A binder for this site on a Bacillales glutaredoxin had to cover a largely helical surface on which oily and charged groups lie side by side. The target's Ile21, Leu24, Leu25, Pro69 and Phe70 offered nonpolar surface, while its Asp17, Asp27, Asp28 and Asp68 carried carboxylates that are costly to strip of water without a polar partner. The binder was a nanobody (VHH), numbered here sequentially along its chain rather than by an antibody scheme. All structures and effects on binding were computed, not measured, and may be mistaken.

Target sequence: MQQVVFYTREKCQLCEDAKQILNLLQDDYLFEVVEKDIESSDEWTEKYGLMIPVIEIDGEIVQYGQIDPFTVSKRLQQKS

Starting nanobody sequence: EVQLVESGGGLVQAGGSLRLSCVASGIILSKLMAAWYRQPPGNERDWVATILKGVPFYADSVKGRFTVSRDNAKNTLYLQMNSLEPEDTATYYCWDNGAQIWGQGTLVTVSS

Modelled complex:
Amino acid sequence: MQQVVFYTREKCQLCEDAKQILNLLQDDYLFEVVEKDIESSDEWTEKYGLMIPVIEIDGEIVQYGQIDPFTVSKRLQQKS
Amino acid sequence: EVQLVESGGGLVQAGGSLRLSCVASGIILSKLMAAWYRQPPGNERDWVATILKGVPFYADSVKGRFTVSRDNAKNTLYLQMNSLEPEDTATYYCWDNGAQIWGQGTLVTVSS
């Protein structure tokens, strides 16, 4: 099952939008969301604190900050 | 033929409002996802708004000013644009996930 890594934190409006987008896409695409709260890690806070929310698939950042559902869905459809 | 036709663009002064329409023909607009994008003159196409399974999402630059909606009975996607600013000047395109096509665009010019 494909994993979508979602770097997030509480009290983040953009993060709530991104989470809702991922939940809605799960009705039509098969993937698991792995949430990572950046406030639980000093490393993630330093790396992603100004970028959140961050969506990462297969080790690559697909989108961050402002999440466009089309870009995420296009990446989920990808085959190499 | 399957087409998306945008309309409603024009010249408007800053602070004004416009309502864009995207009428689908030859296909029923997808219930999954339909969206508005815009291309400012000489620039890349930018995301504006999406309806995903009936839930609207907006780019930060338009949040609170633009409203995307859909009327399934009229097979039409709308974009209500309020408090327009000169930086909103662009050709606006609609996109439908079911048809996987773009419309030809409608030009919006916002003068100061």

The starting nanobody met the site with its three CDR loops and part of its framework, where Tyr37 hydrogen-bonded to the target's Asp68 and Trp47 lay across the target's loop around that residue. Each design was compared with the current lead, initially this starting sequence.

The first design carried M33L in CDR1, where the binder's Met33 rested against the target's Pro69 and Phe70. Predicted affinity was lower, and the change was dropped. The variant could not be placed reliably on the target, so its contacts were unknown. Leucine is similarly nonpolar but branched, and the slender, flexible methionine may have fitted more easily beside the two rings.

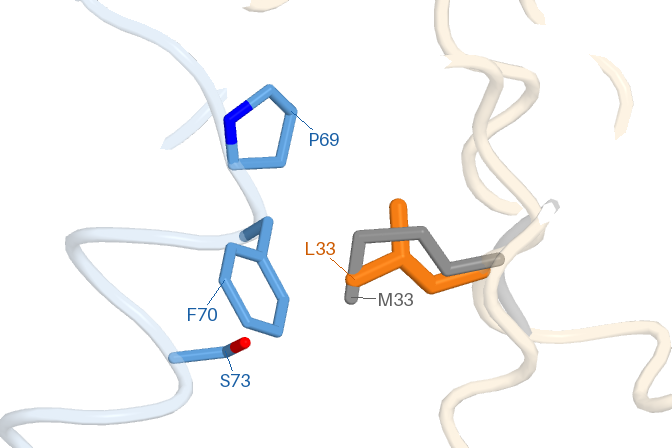
M33L is shown with the target's Pro69, Phe70 and Ser73, with the old side chain in gray, the new one in orange and target residues in blue. Here and below, any dashes link polar atoms that lie close in one sampled model; the description keeps to bonds found in a majority of the models.

In CDR3, W95F replaced a tryptophan that lay against the target's Phe70. Predicted affinity was much higher, and this design became the current lead. Phe95 kept the contact with Phe70, and the binder's Leu32 now also reached the target's Tyr29. The smaller ring may have let the surfaces settle together while preserving the aromatic pairing, although the contacts alone did not account for so large a gain.

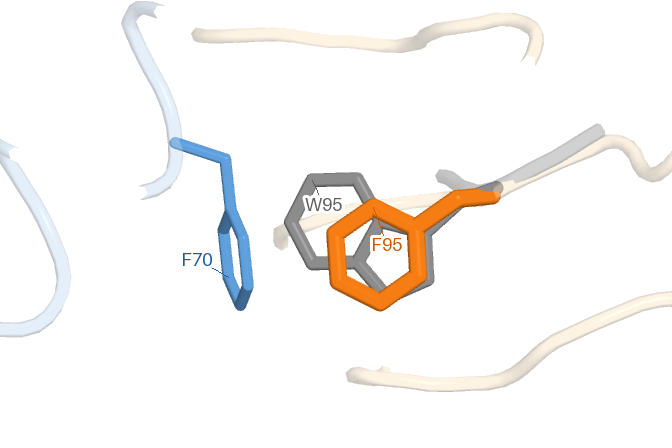
W95F is shown with the target's Phe70.

The next change was K53R in CDR2. The binder's Lys53 touched the target's Leu24 and Asp27 and formed salt bridges with Asp27 and Asp28. Predicted affinity was essentially unchanged, and lysine stayed. Arg53 preserved the salt bridges and the contact with Asp27 but no longer touched Leu24, suggesting that either positive side chain could serve this acidic patch.

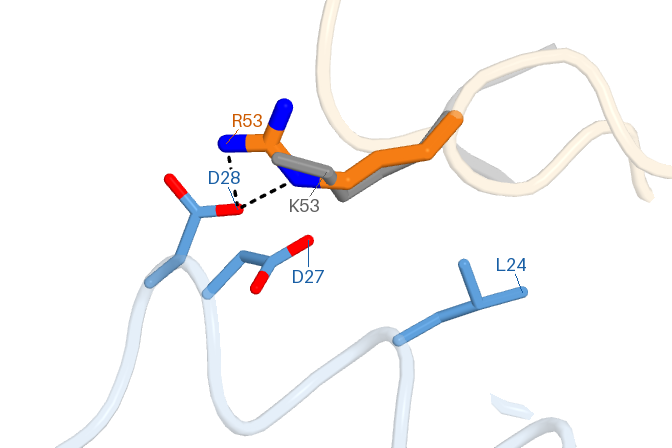
K53R is shown with the target's Leu24, Asp27 and Asp28.

A59Y put a large aromatic side chain at a CDR2 position where alanine only grazed the target's Gln66. The result was a higher predicted affinity, and the current lead now carried both W95F and A59Y. Tyr59 made a full contact with Gln66. Its flat ring probably covered glutamine surface that a methyl group was too short to reach.

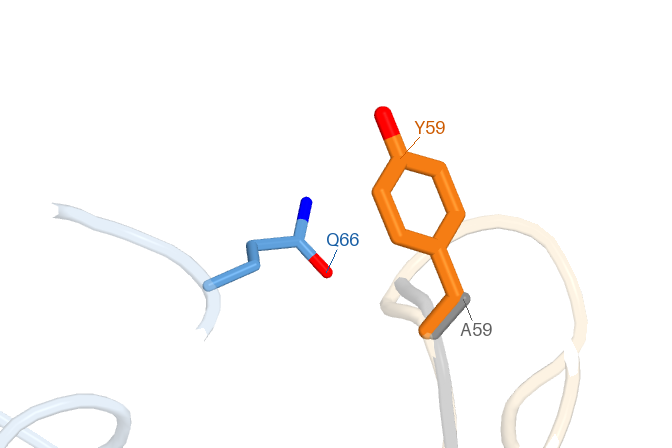
A59Y is shown with the target's Gln66.

K53R was then tested on the Tyr59 background, where lysine still touched the target's Leu24 and paired with Asp27 and Asp28. Predicted affinity again held about level, leaving the current lead in place. As before, arginine kept the salt bridges and gave up Leu24, and its broader guanidinium group brought no evident advantage.

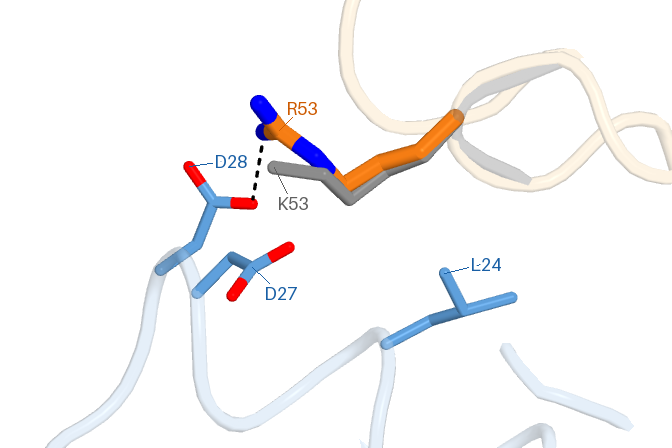
K53R on the Tyr59 background is shown with the target's Leu24, Asp27 and Asp28.

L52Y altered a CDR2 leucine that sat among the target's Ile21, Leu24, Leu25 and Pro69. With this change, predicted affinity was much lower. Tyr52 still touched Leu24 and Leu25 and gained hydrogen bonds to Asp28 and the backbone of Leu24, but it lost Ile21 and Pro69. Elsewhere the binder's Asn97 picked up Phe70, while its Leu32, Lys53 and Phe57 lost close packing with Asp28, Asp27 and Asp17, respectively. The tyrosine appeared too long for this nonpolar hollow, shifting the interface at a cost that the new hydrogen bonds did not repay.

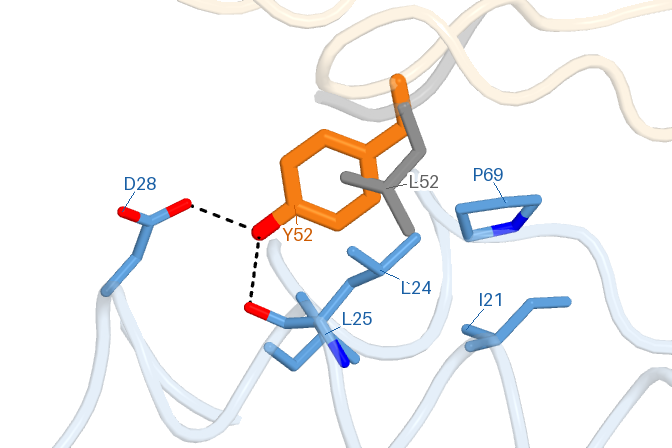
L52Y is shown with the target's Ile21, Leu24, Leu25, Asp28 and Pro69.

Y58W enlarged a CDR2 residue that had only marginal contact with the target's Gln66. The design had lower predicted affinity and was set aside. Trp58 was just as peripheral, but the salt bridge between the binder's framework Lys63 and the target's Asp17 disappeared. The effect was probably indirect, with the larger ring disturbing the neighboring stretch of the nanobody.

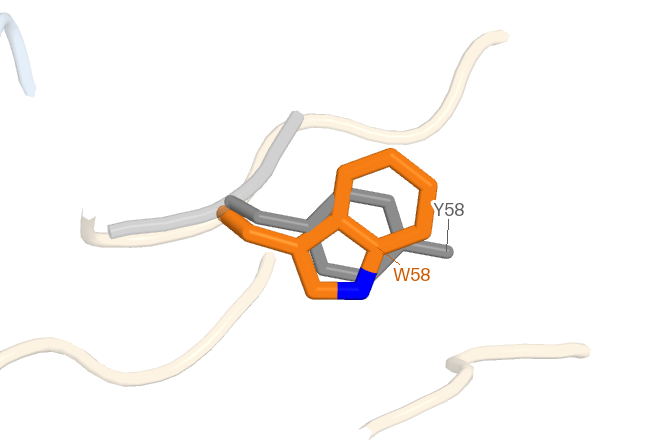
Y58W is shown alone, as no target residue was close enough to be drawn.

F57S removed the ring of a CDR2 phenylalanine that lay along the target's helix, against Asp17, Gln20, Ile21 and Leu24. Predicted affinity was far lower than for the current lead. No dependable arrangement of the complex emerged. A small, polar serine could hardly cover the same stretch of helix, and the loss of buried nonpolar surface was the likely cause.

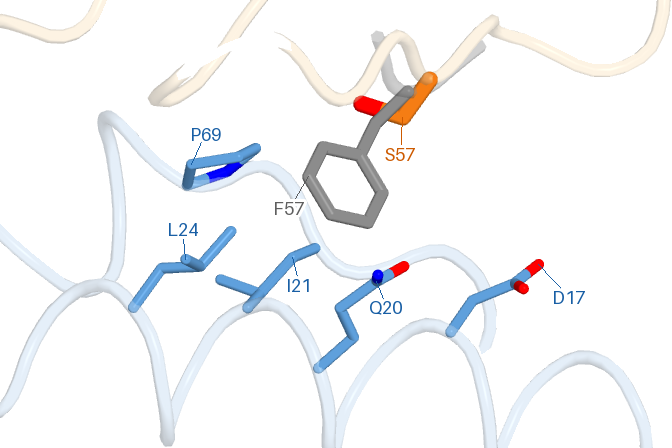
F57S is shown with the target's Asp17, Gln20, Ile21, Leu24 and Pro69.

Another design combined L52K, F57L and Y58S in CDR2. Leu52 had occupied the hollow between the target's helix and Pro69, Phe57 had covered the helix from Asp17 to Leu24, and Tyr58 had skimmed Gln66. Together the changes gave a much lower predicted affinity, and the binding geometry was uncertain. Burying a lysine charge among nonpolar residues would be expected to be costly, but its share could not be separated from the removal of two aromatic rings.

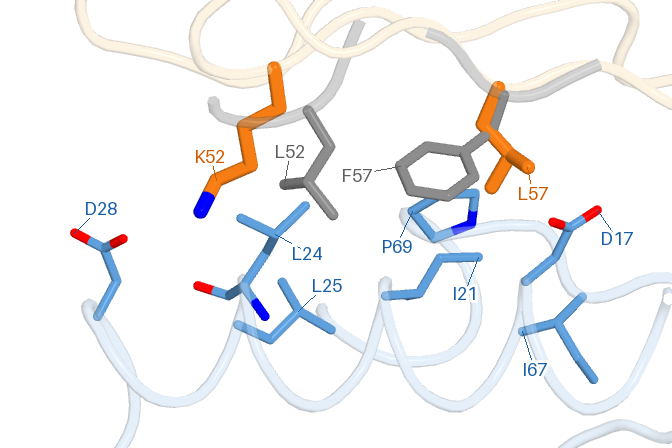
L52K and F57L are shown with the variant laid onto the earlier design's pose, beside the target's Asp17, Ile21, Leu24, Leu25, Asp28, Ile67 and Pro69.

L32K introduced a positive charge in CDR1, where leucine leaned against the target's Asp28. Predicted affinity was about the same, so leucine was retained. Lys32 kept that contact and added a salt bridge to Asp28. The ion pair may have gained little more than it cost in lost hydration, particularly as the binder's Lys53 already paired with this carboxylate.

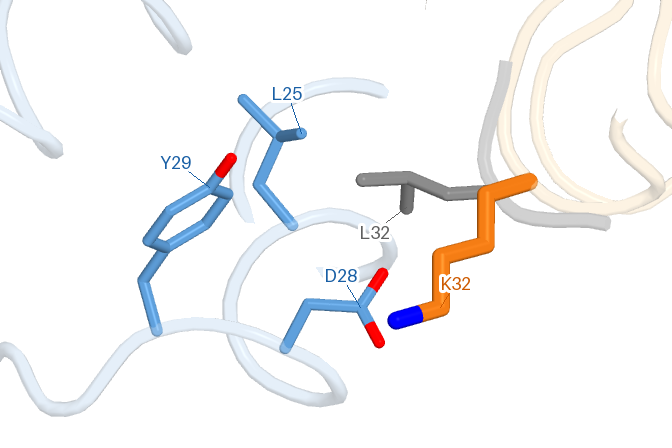
L32K is shown with the target's Leu25, Asp28 and Tyr29.

L32I, V55I and Y59S were made together, at binder residues that touched the target's Asp28, Leu24 and Gln66, respectively. This combination was predicted to have much lower affinity. Ile55 kept Leu24 and extended to Gln20, but Ile32 had no persistent contact with the target and Ser59 only brushed Gln66. The losses at positions 32 and 59 plausibly outweighed the added contact, though no single change could be assigned the blame.

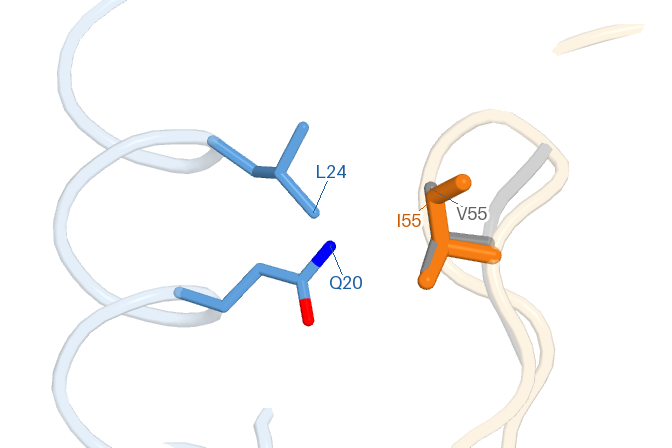
V55I is shown with the target's Gln20 and Leu24.

The following design joined L52V and F57W with N97Q in CDR3. Leu52 and Phe57 shared the target's Ile21 and Leu24, whereas Asn97 lay at the fringe of Tyr29, Phe70, Ser73 and Gln77. Predicted affinity came out far lower, and the model gave no trustworthy placement. Shrinking one nonpolar side chain while enlarging its neighbor may have spoiled their joint fit to the helix, but the glutamine's part was unresolved.

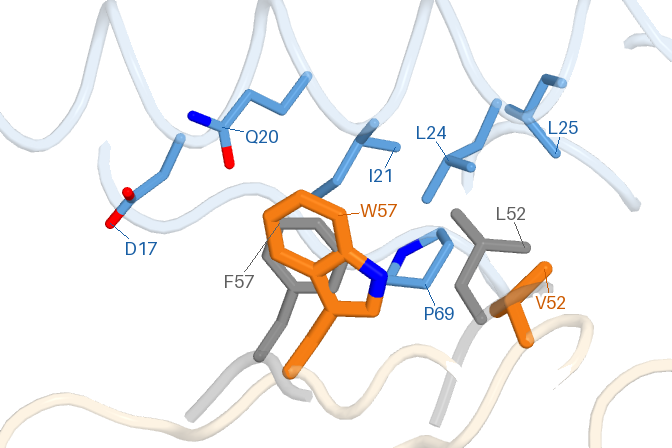
F57W and L52V are shown with the target's Asp17, Gln20, Ile21, Leu24, Leu25 and Pro69.

L52I exchanged the leucine touching the target's Ile21, Leu24, Leu25 and Pro69 for its isomer. Predicted affinity was lower, and the current lead stood. Ile52 lost Leu25 while keeping the others, and the binder's Lys53 no longer packed closely with Asp27. Since size and nonpolar character were conserved, shape was the likely difference: isoleucine branches nearer the backbone and seemed to fill the hollow less completely.

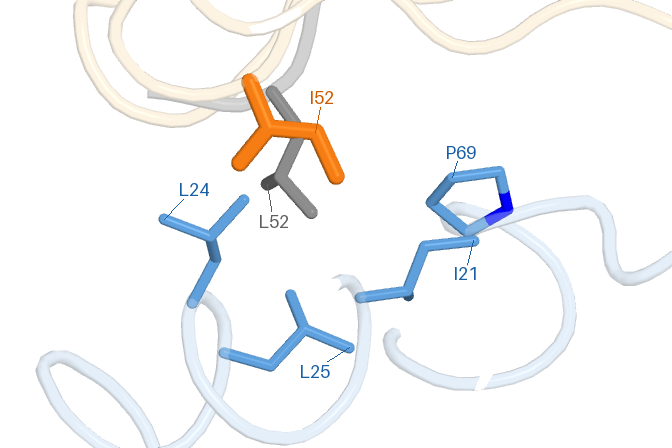
L52I is shown with the target's Ile21, Leu24, Leu25 and Pro69.

M33L returned in combination with K53Q and Y59A. The original residues supplied contact with the target's Pro69 and Phe70, salt bridges to Asp27 and Asp28, and contact with Gln66, respectively. A much lower predicted affinity resulted, with no well-defined complex. Leu33 and Ala59 had each been less favorable in single comparisons, so the cost of neutralizing position 53 could not be read from this design.

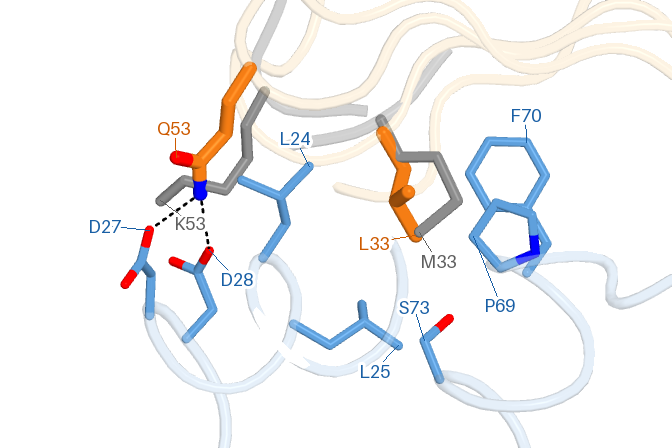
K53Q and M33L are shown with the target's Leu24, Leu25, Asp27, Asp28, Pro69, Phe70 and Ser73.

L32H, M33W and F57I changed the binder's contacts with the target's Asp28, with Pro69 and Phe70, and with the helix around Ile21, respectively. For this design, predicted affinity was far lower. Its orientation on the target was too uncertain to interpret. Tryptophan may have crowded the space that methionine occupied, and isoleucine lacked the broad face of Phe57, but neither effect was isolated from the other or from the histidine.

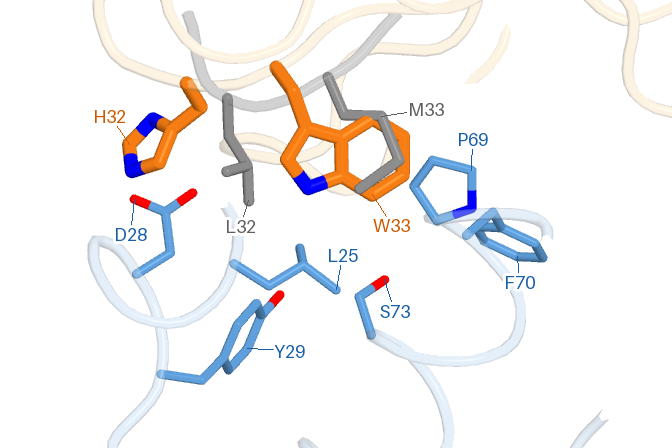
M33W and L32H are shown with the target's Leu25, Asp28, Tyr29, Pro69, Phe70 and Ser73.

M33Y and F57T were next combined with Q100D in CDR3. Met33 had touched the target's Pro69 and Phe70, Phe57 had covered the helix, and Gln100 had hydrogen-bonded to the target's Gln77. Affinity was predicted to be much lower, and no credible binding mode was found. Added bulk at position 33, lost nonpolar surface at 57 and a shorter, charged residue at 100 could each have contributed.

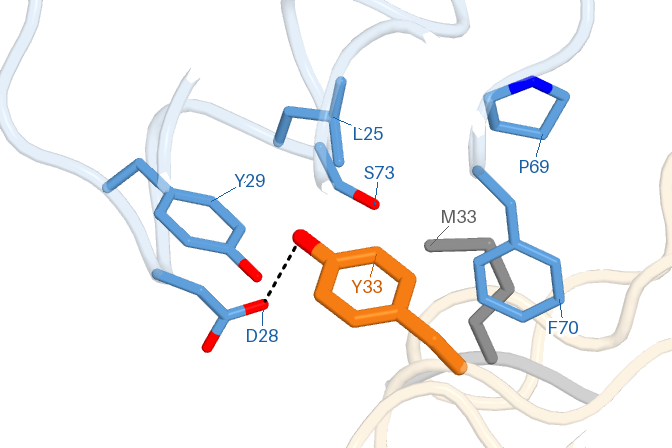
M33Y is shown with the target's Leu25, Asp28, Tyr29, Pro69, Phe70 and Ser73.

A34V, K53R and Y59H formed another combination. Ala34 in CDR1 had no lasting contact with the target, Lys53 touched Leu24 and paired with Asp27 and Asp28, and Tyr59 rested on Gln66. Predicted affinity was higher, and all three changes passed into the current lead. Val34 remained out of contact, Arg53 kept the salt bridges without Leu24, and His59 still lay against Gln66. Because K53R alone had been neutral, the gain may have come from valine supporting the loop, from the smaller ring at 59, or from the combination; the contacts did not distinguish these.

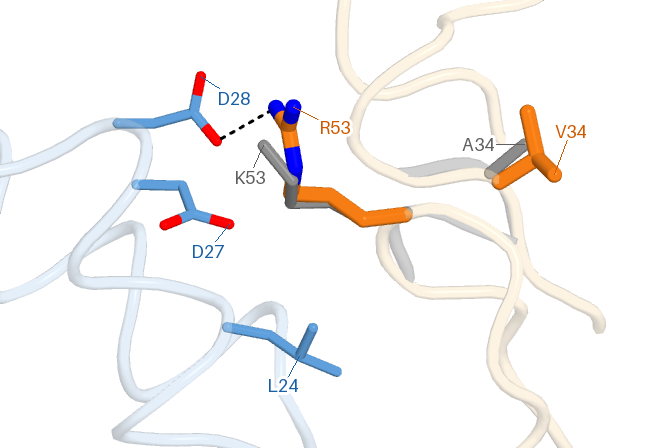
K53R and A34V are shown with the target's Leu24, Asp27 and Asp28.

On that background, F57L replaced the ring lying against the target's Asp17, Gln20, Ile21 and Leu24 with an aliphatic side chain. Predicted affinity was lower, and phenylalanine was kept. Leu57 made only glancing contact with Gln20, Ile21, Leu24 and Pro69, and the binder's Asp60 lost its close packing with Gln66. The penalty was milder than with serine, consistent with leucine retaining nonpolar character but lacking the ring's reach.

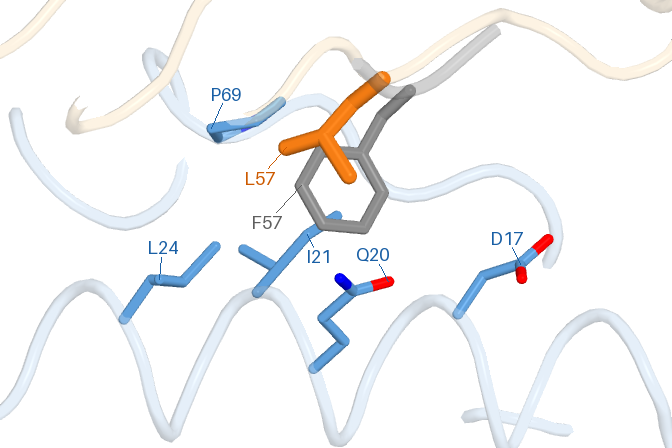
F57L is shown with the target's Asp17, Gln20, Ile21, Leu24 and Pro69.

The best design overall differed from the start by A34V, K53R, A59H and W95F. Its predicted affinity was much higher than that of the starting nanobody, and its interface was modelled with confidence.

Final nanobody sequence: EVQLVESGGGLVQAGGSLRLSCVASGIILSKLMVAWYRQPPGNERDWVATILRGVPFYHDSVKGRFTVSRDNAKNTLYLQMNSLEPEDTATYYCFDNGAQIWGQGTLVTVSS

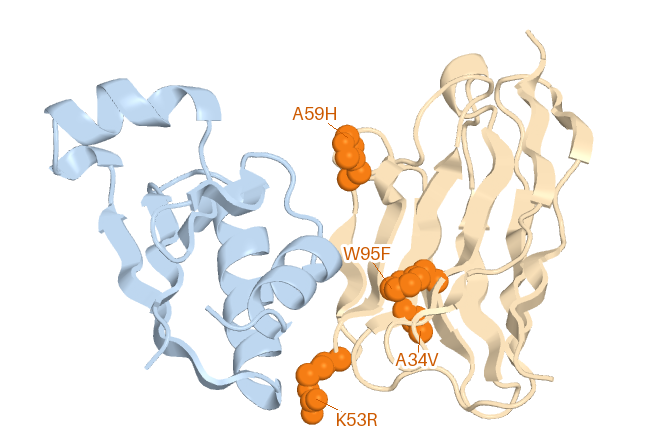
The whole final complex is shown with the target in pale blue, the binder in pale orange and the side chains that differ from the start as orange spheres.

Taken together, the predictions favored a closely fitted nonpolar core: the binder's Leu52 among the target's Ile21, Leu24, Leu25 and Pro69, Phe57 along the adjoining helix, and a flexible Met33 against Pro69 and Phe70. Phenylalanine was strongly preferred to tryptophan at binder position 95, opposite Phe70. At the rim, the best designs had a ring at position 59, tyrosine or histidine, against the target's Gln66, and lysine or arginine at 53 facing Asp27 and Asp28. Val34 accompanied a gain without being tested alone. The framework's Tyr37, Trp47, Asp60 and Lys63 engaged the target's Gln66 to Pro69 loop and Asp17, but were never varied.

The predictions disfavored a bulky or differently branched residue at binder position 52, a smaller one at 57, leucine at 33 and tryptophan at 58. Extra polar contacts were not enough in themselves: a salt bridge from position 32 left predicted affinity level, and hydrogen bonds from position 52 did not make up for disturbed nonpolar packing.